# Mutating a nanobody against acylphosphatase

Our target was the acylphosphatase from Cloacimonadota bacterium.

Target sequence: MAVWELTVTGRVQGVGFRWFVKRLALGMEVTGWVRNMPDSSVLVLAQAQEDVLNVFVSLMRLGNSRASVAKIDISPLDDSKDYYDFEIRK

Starting nanobody, numbered sequentially rather than by an antibody scheme: QVQLVESGGGSVQAGGSLRLSCAASGVTSDIASMGWFRQAPGKQREFVAAIILIVDYPYYADSVKGRFTITRDNAKNTMYLQMDSLKPEDTAVYYCNAKKSNRRLGRAQYWGQGTQVTVSS

Here is the predicted structure of the unmutated complex.
Amino acid sequence: MAVWELTVTGRVQGVGFRWFVKRLALGMEVTGWVRNMPDSSVLVLAQAQEDVLNVFVSLMRLGNSRASVAKIDISPLDDSKDYYDFEIRK
Amino acid sequence: QVQLVESGGGSVQAGGSLRLSCAASGVTSDIASMGWFRQAPGKQREFVAAIILIVDYPYYADSVKGRFTITRDNAKNTMYLQMDSLKPEDTAVYYCNAKKSNRRLGRAQYWGQGTQVTVSS
């Protein structure tokens, strides 16, 4: 199990992107959360096996039809906390 | 309410093939994924394959990649698992699974009854 902090930049706020990420995560057994950031990026915390996280990131780059993902920065975390759901945070 | 019914299990010699079917009823447009898990005696249930519906993307466990193929027939609400090059370690009860998005309650998961797959050497 790994925990990654993902910073997603592009046209990713106000386009349904957080709901797309949540549906993707629920389909893949990824836990954590997603939120909008004040700088117009989207922050995702994702916990899963590392191979699952690689696929999850690849599919996030596709985005939904209204989003345009320019970049995803990956910051692996040494987080011992377990996440059991995937939620949208304010 | 989603109901899932598996079929197509059985016994086969190593190197053989089987095709599992999962007939789904009560499926709504908010299903996040449909897939297969398996449980061998004395082991925990493990992921096999799924289709992530929002991107129509098949995803496989490393242990079955290249040998198993998951497909879905939306018109029949049926999902299939084609299992080729079967090995004795593929012996397990195979379960169909559906995951549904829920705004307020997190995930809802639905399971079929399971179908036995036995691979003999």

Nothing was measured experimentally; every structure and binding effect was a computational prediction.

## Round 1: A32M

A32M seemed to diminish predicted affinity, so the starting design stayed. In the binder's CDR1, alanine had rested against target L26. The longer methionine also reached target R23, while binder I31 lost its backbone hydrogen bond to that arginine. This exchange of contacts did not by itself explain the decline.

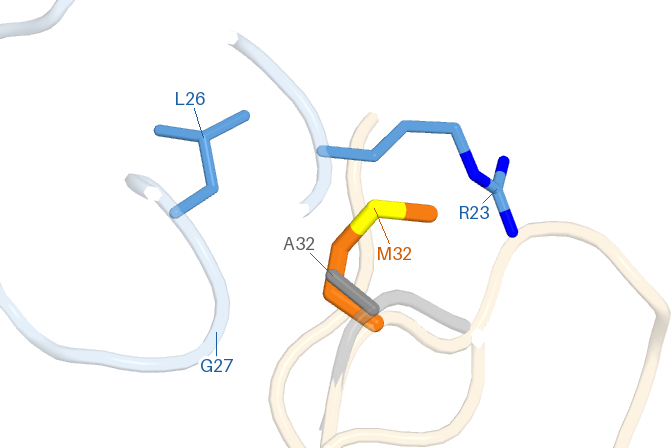
A32M beside target R23, L26 and G27, with the old side chain in gray, the new one in orange and target residues in blue. Throughout, dashed lines are the polar contacts of just the one model drawn; the text goes by what most predictions agree on, which may be fewer bonds.

## Round 2: I52L+R107E

I52L+R107E left the binder's modelled hold far looser than at the start, and was dropped. I52, in CDR2, had nestled against target L24 and M28, while R107, in CDR3, had no stable partner. The variant could not be placed reliably on the target, so we could not tell whether the altered branching or the reversed charge was responsible.

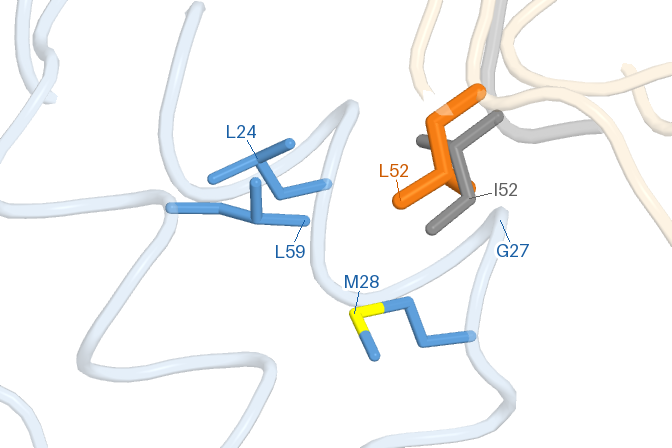
I52L shown with target L24, G27, M28 and L59.

## Round 3: K99H+R107L

The K99H+R107L variant, modelled with the target, was seemingly a weaker binder than the start, and was set aside. K99, in CDR3, had lain against target E29 and formed a salt bridge with it. Histidine, shorter and mostly uncharged, found no lasting contact. The binder also sat differently, with the previously unengaged position 107 making a backbone hydrogen bond to target D51.

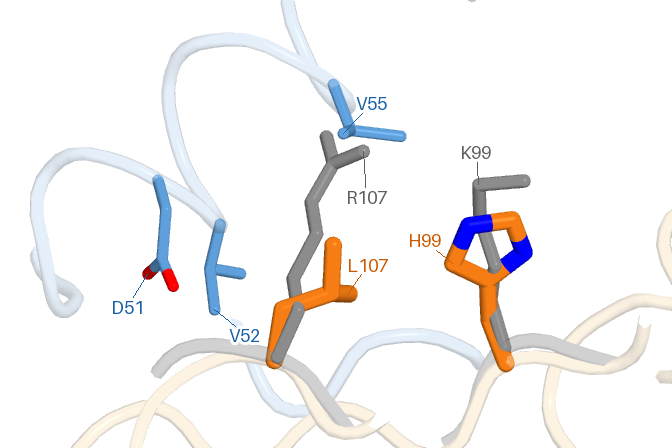
K99H+R107L with target D51, V52 and V55, the old binder overlaid on the new pose.

## Round 4: K99Y

Once K99Y was made, the binder was predicted to grip far more loosely than the starting design, so lysine stayed. Tyrosine could not reproduce the salt bridge to target E29, and no dependable pose emerged. This mutation came alone, which suggested that a positive charge facing that glutamate mattered.

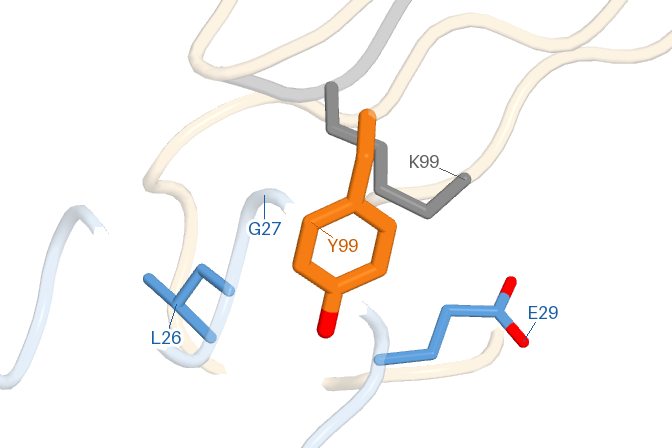
K99Y near target L26, G27 and E29.

## Round 5: V55A+R107S

V55A+R107S appeared to lower computed affinity relative to the start, and was not kept. The binder's V55, in CDR2, had packed against target F20 and L59, whereas alanine only grazed target L24. S107 brushed target L26 and D85, and binder S33 lost its hydrogen bond to the backbone of target G27. Poorer hydrophobic coverage was a plausible cause, though the two mutations were not separated.

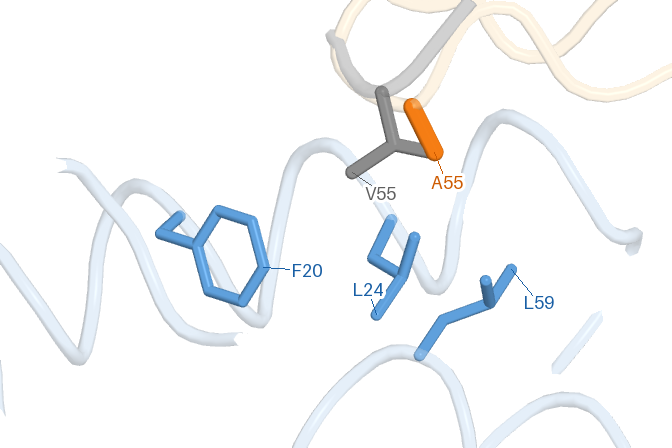
V55A among target F20, L24 and L59.

## Round 6: A32L+I52V

A32L+I52V left the predicted hold tighter than at the start, and this became the best design so far. Where alanine had met only target L26, leucine spread across R23, L26 and G27. The smaller V52 kept target M28 but let go of L24. Binder K99 gained packing against target G27, and binder I31 lost its backbone hydrogen bond to target R23, just as with A32M. Broader CDR1 packing may have helped, but neither mutation could claim the gain alone.

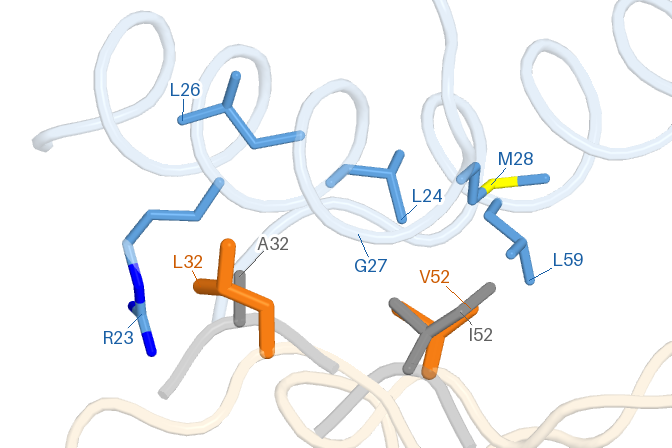
A32L+I52V with target R23, L24, L26, G27 and M28.

## Round 7: I31T+L105G

Modelled in the complex, I31T+L105G was seemingly a stronger binder than the best design so far, and both mutations were carried forward. Neither I31 in CDR1 nor L105 in CDR3 had been in steady contact. Now T31 lightly touched target R23, G105 made a backbone hydrogen bond to target K22, and binder Y57 picked up packing against target V55. Perhaps glycine's flexibility let CDR3 approach the helix, although T31 could also have contributed.

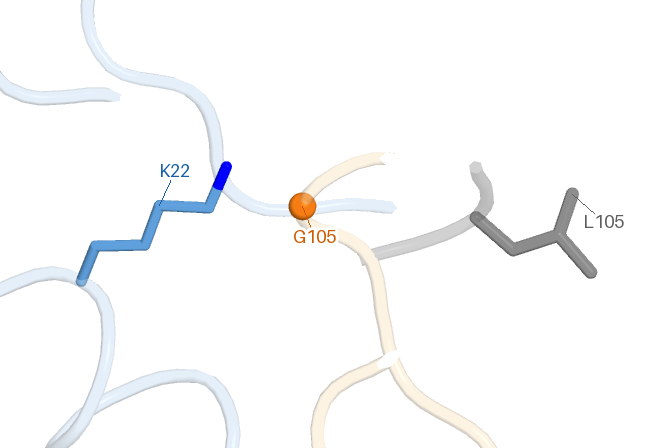
L105G and target K22, with the old binder superimposed on the new pose.

## Round 8: R107A

With R107A, the binder was expected to grip more tightly than the best design so far, and the mutation was kept. By this stage R107 lay against target L26 and hydrogen-bonded to the backbone of target L26 and M28. Alanine merely skimmed L26.

Elsewhere, binder S29 and T31 gained backbone hydrogen bonds to target R23, and binder V52 reached target L24. Binder Y57 released target V55, and framework D62 lost its packing and backbone hydrogen bond with target D51. Removing a well-connected side chain had apparently let CDR1 and CDR2 settle more favorably.

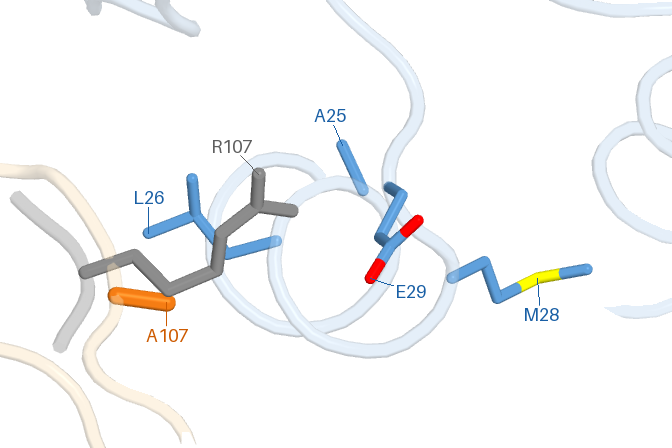
R107A alongside target A25, L26, M28 and E29.

## Round 9: S29N+G106D

S29N+G106D seemed to reduce predicted affinity, and the round 8 design stood. In CDR1, N29 preserved serine's backbone hydrogen bond to target R23. In CDR3, D106 only brushed target L26, as glycine had. The visible loss was binder T31's backbone hydrogen bond to R23; contacts at the mutated positions offered no explanation.

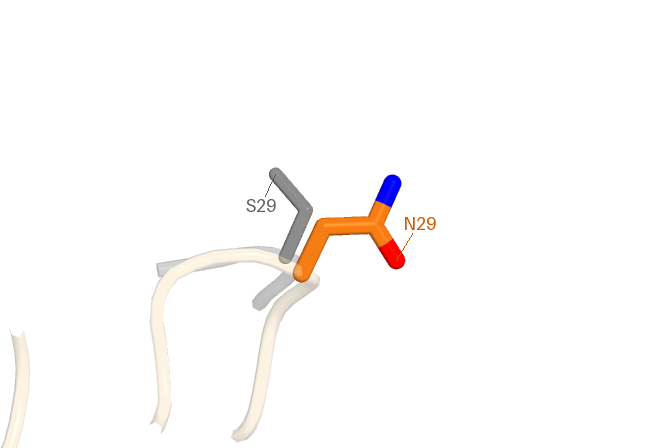
S29N, with no target residue near enough to be drawn.

## Round 10: S33N+V52Y

S33N+V52Y left the computed hold far looser than in the best design so far, and was discarded. Binder S33 had sat against target G27 and hydrogen-bonded to its backbone, while binder V52 met target L24 and M28. Both replacements were larger, and no trustworthy pose was found. A target glycine allows very close approach, so crowding was a reasonable guess.

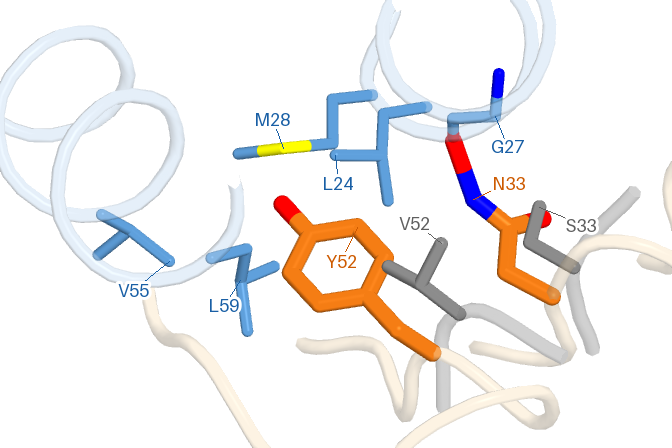
S33N+V52Y with target L24, G27, M28, V55 and L59.

## Round 11: L32F+S101K

The modelled L32F+S101K variant looked like a weaker binder than the best design so far, and was not adopted. Phenylalanine covered target R23 and L26, as leucine had. In CDR3, K101 gave up serine's faint touch on target R23, while binder V55 added contact with target L24. An awkward ring fit or repulsion between lysine and R23 was conceivable, but the contacts settled neither.

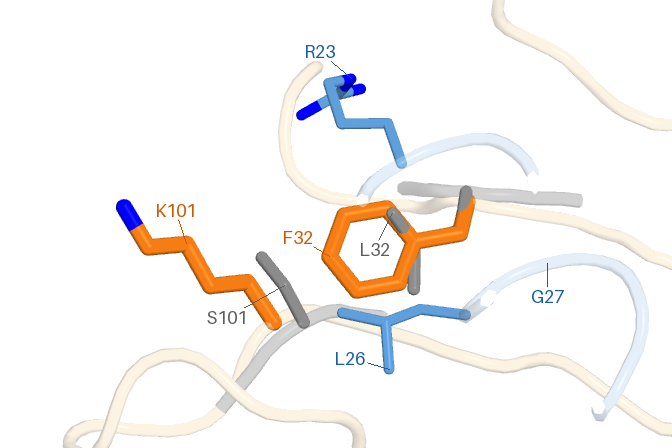
L32F+S101K beside target R23, L26 and G27.

## Round 12: I54L+V55I

Once I54L+V55I was made, the predicted grip was far looser than that of the best design so far, so neither mutation stayed. In CDR2, I54 had touched target W19, F20 and R23; leucine kept only F20. Binder V55 had touched target F20, L59 and L62; isoleucine kept only L59.

Binder S29 and T31 also lost their backbone hydrogen bonds to target R23, and binder V52 lost target L24. New contacts from binder L32 to target G27 and binder D62 to target D51 did not compensate. Both mutations preserved hydrophobicity, so this patch appeared sensitive to shape.

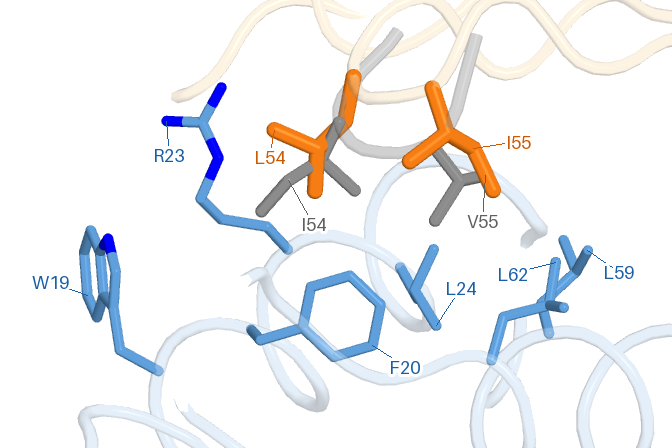
I54L+V55I with target W19, F20, R23, L24, L59 and L62.

## Round 13: Y57Q+K99F+A107L

Y57Q+K99F+A107L seemed to diminish predicted affinity greatly, and the round 8 design remained. Binder Y57 had packed against target L59, K99 had engaged target G27 and E29, and A107 had grazed target L26. The variant had no reliable placement. Losing the salt bridge to E29 was a likely contributor, given K99Y, though the other mutations could have added to the damage.

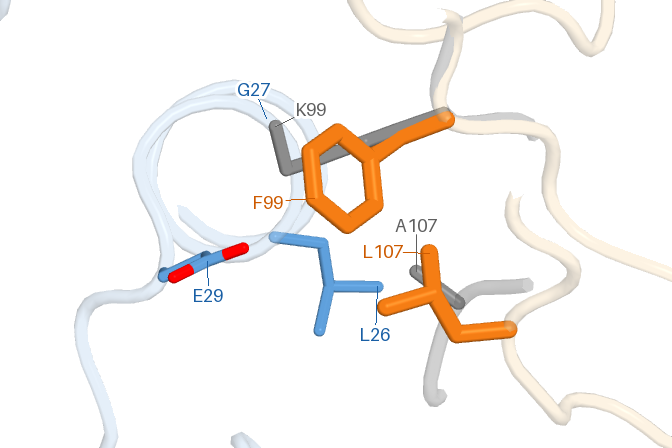
K99F+A107L near target L26, G27 and E29, with the variant laid onto the earlier design's pose.

## Round 14: Y57V+P58G+Q109N

Y57V+P58G+Q109N left the modelled hold tighter, giving a new best design so far. In CDR2, valine maintained tyrosine's contact with target L59, and position 58 had no steady contact before or after. In CDR3, Q109's hydrogen bond to target E29 gave way to a glancing touch from asparagine. These contacts did not explain the gain, although replacing proline with glycine might have relaxed the loop.

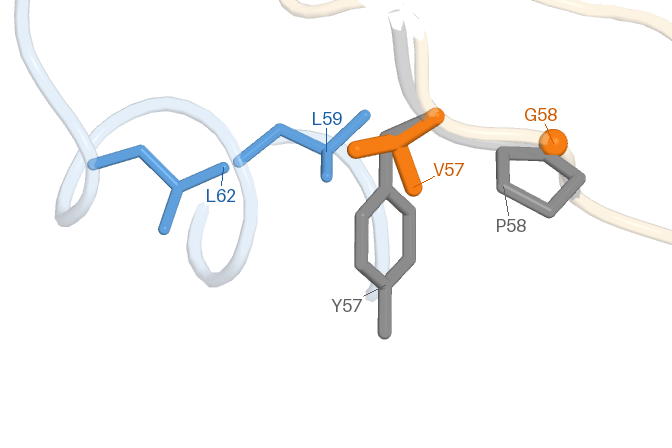
Y57V+P58G with target L59 and L62.

## Round 15: K99R+R104A

The K99R+R104A variant, modelled with the target, seemed to bind about as well as the best design so far, which was retained. Arginine preserved lysine's packing and salt bridge with target E29, and exchanged contact with target G27 for a hydrogen bond to the backbone of target L26. CDR3 position 104 was unengaged either way. This fitted the idea that position 99 needed a long, positive side chain.

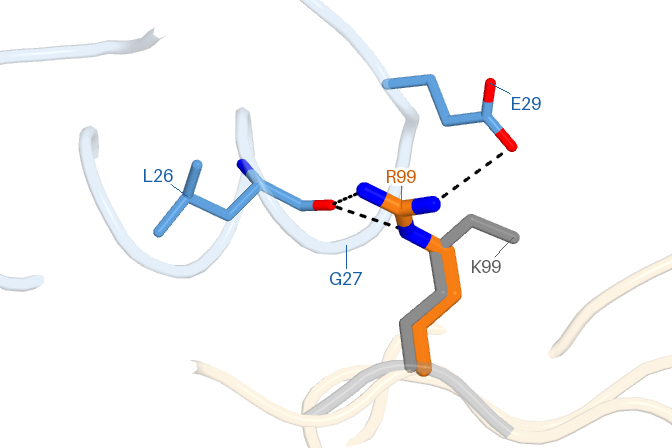
K99R next to target L26, G27 and E29.

## Round 16: L32Q+S33G+I54F

After L32Q+S33G+I54F, the binder was predicted to grip far more loosely than the best design so far, and the set was dropped. L32 had covered target R23 and L26, S33 had bonded to target G27, and I54 had met target W19, F20 and R23. The mutations added polarity, removed a hydroxyl and introduced a ring, respectively. Without a credible pose, we could not apportion the loss.

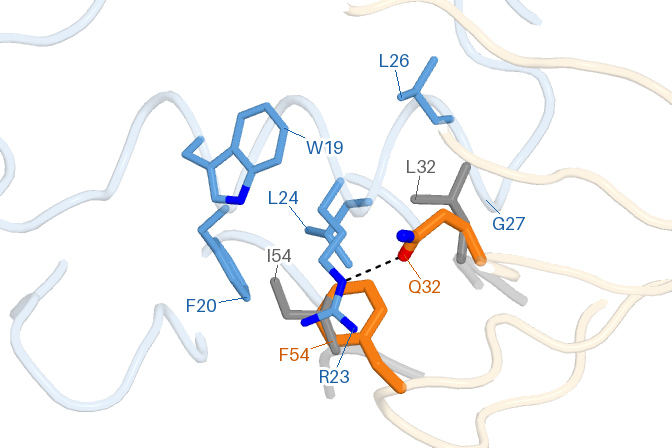
L32Q+I54F with target W19, F20, R23, L24, L26 and G27.

## Round 17: I54E+Y59I

I54E+Y59I appeared to cut computed affinity sharply against the best design so far, and was not kept. E54 still touched target F20 and R23, even forming a salt bridge with R23, but lost W19. Also in CDR2, Y59 had packed against target M28 and V55, while isoleucine reached only M28. Binder V52 lost target L24 as well. The new charge pair apparently could not repay the lost hydrophobic packing.

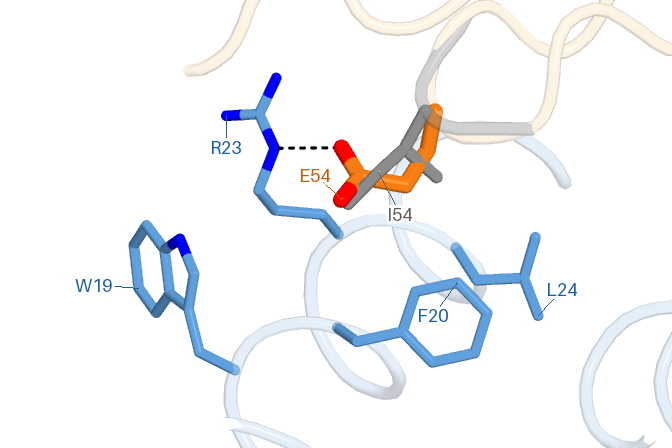
I54E among target W19, F20, R23 and L24.

## The resulting design and what the predictions favored

The best design overall came from round 14 and was predicted to bind far better than the start, with a confidently modelled interface. It carried I31T+A32L+I52V+Y57V+P58G+L105G+R107A+Q109N.

Final sequence: QVQLVESGGGSVQAGGSLRLSCAASGVTSDTLSMGWFRQAPGKQREFVAAIVLIVDVGYYADSVKGRFTITRDNAKNTMYLQMDSLKPEDTAVYYCNAKKSNRRGGAANYWGQGTQVTVSS

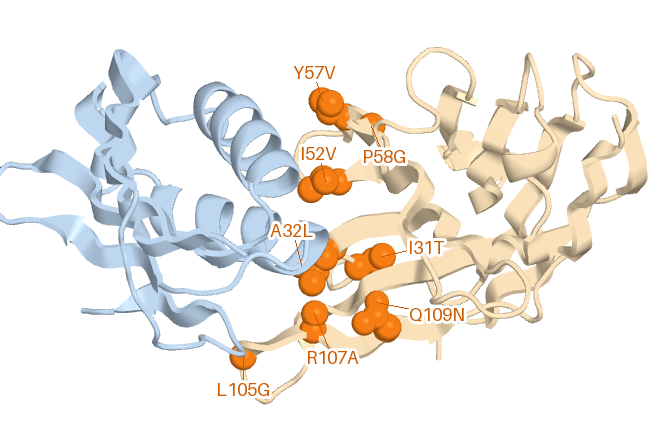
The whole final complex, with the target in pale blue, the binder in pale orange and side chains that differ from the start as orange spheres.

The predictions favored a closely fitted, hydrophobic CDR2 against the target's helices. Binder V52 met target L24 and M28, I54 met target W19, F20 and R23, and V55 met target F20, L59 and L62. Binder V57 and Y59 extended that surface. In CDR1, they favored leucine at 32 over target R23 and L26, a small serine at 33 bonding to target G27, and backbone hydrogen bonds from 29 and 31 to target R23. In CDR3, they favored lysine or arginine at 99, opposite target E29, and alanine over arginine at 107.

They disfavored variants that removed the positive charge at 99, enlarged 33 and 52 together, or reshaped, shrank or charged the beta-branched pair at 54 and 55, although most of that evidence came from combined mutations. Extra hydrogen bonds or salt bridges did not guarantee better predicted binding; the safer choice was to preserve the hydrophobic fit and the charge pair with target E29.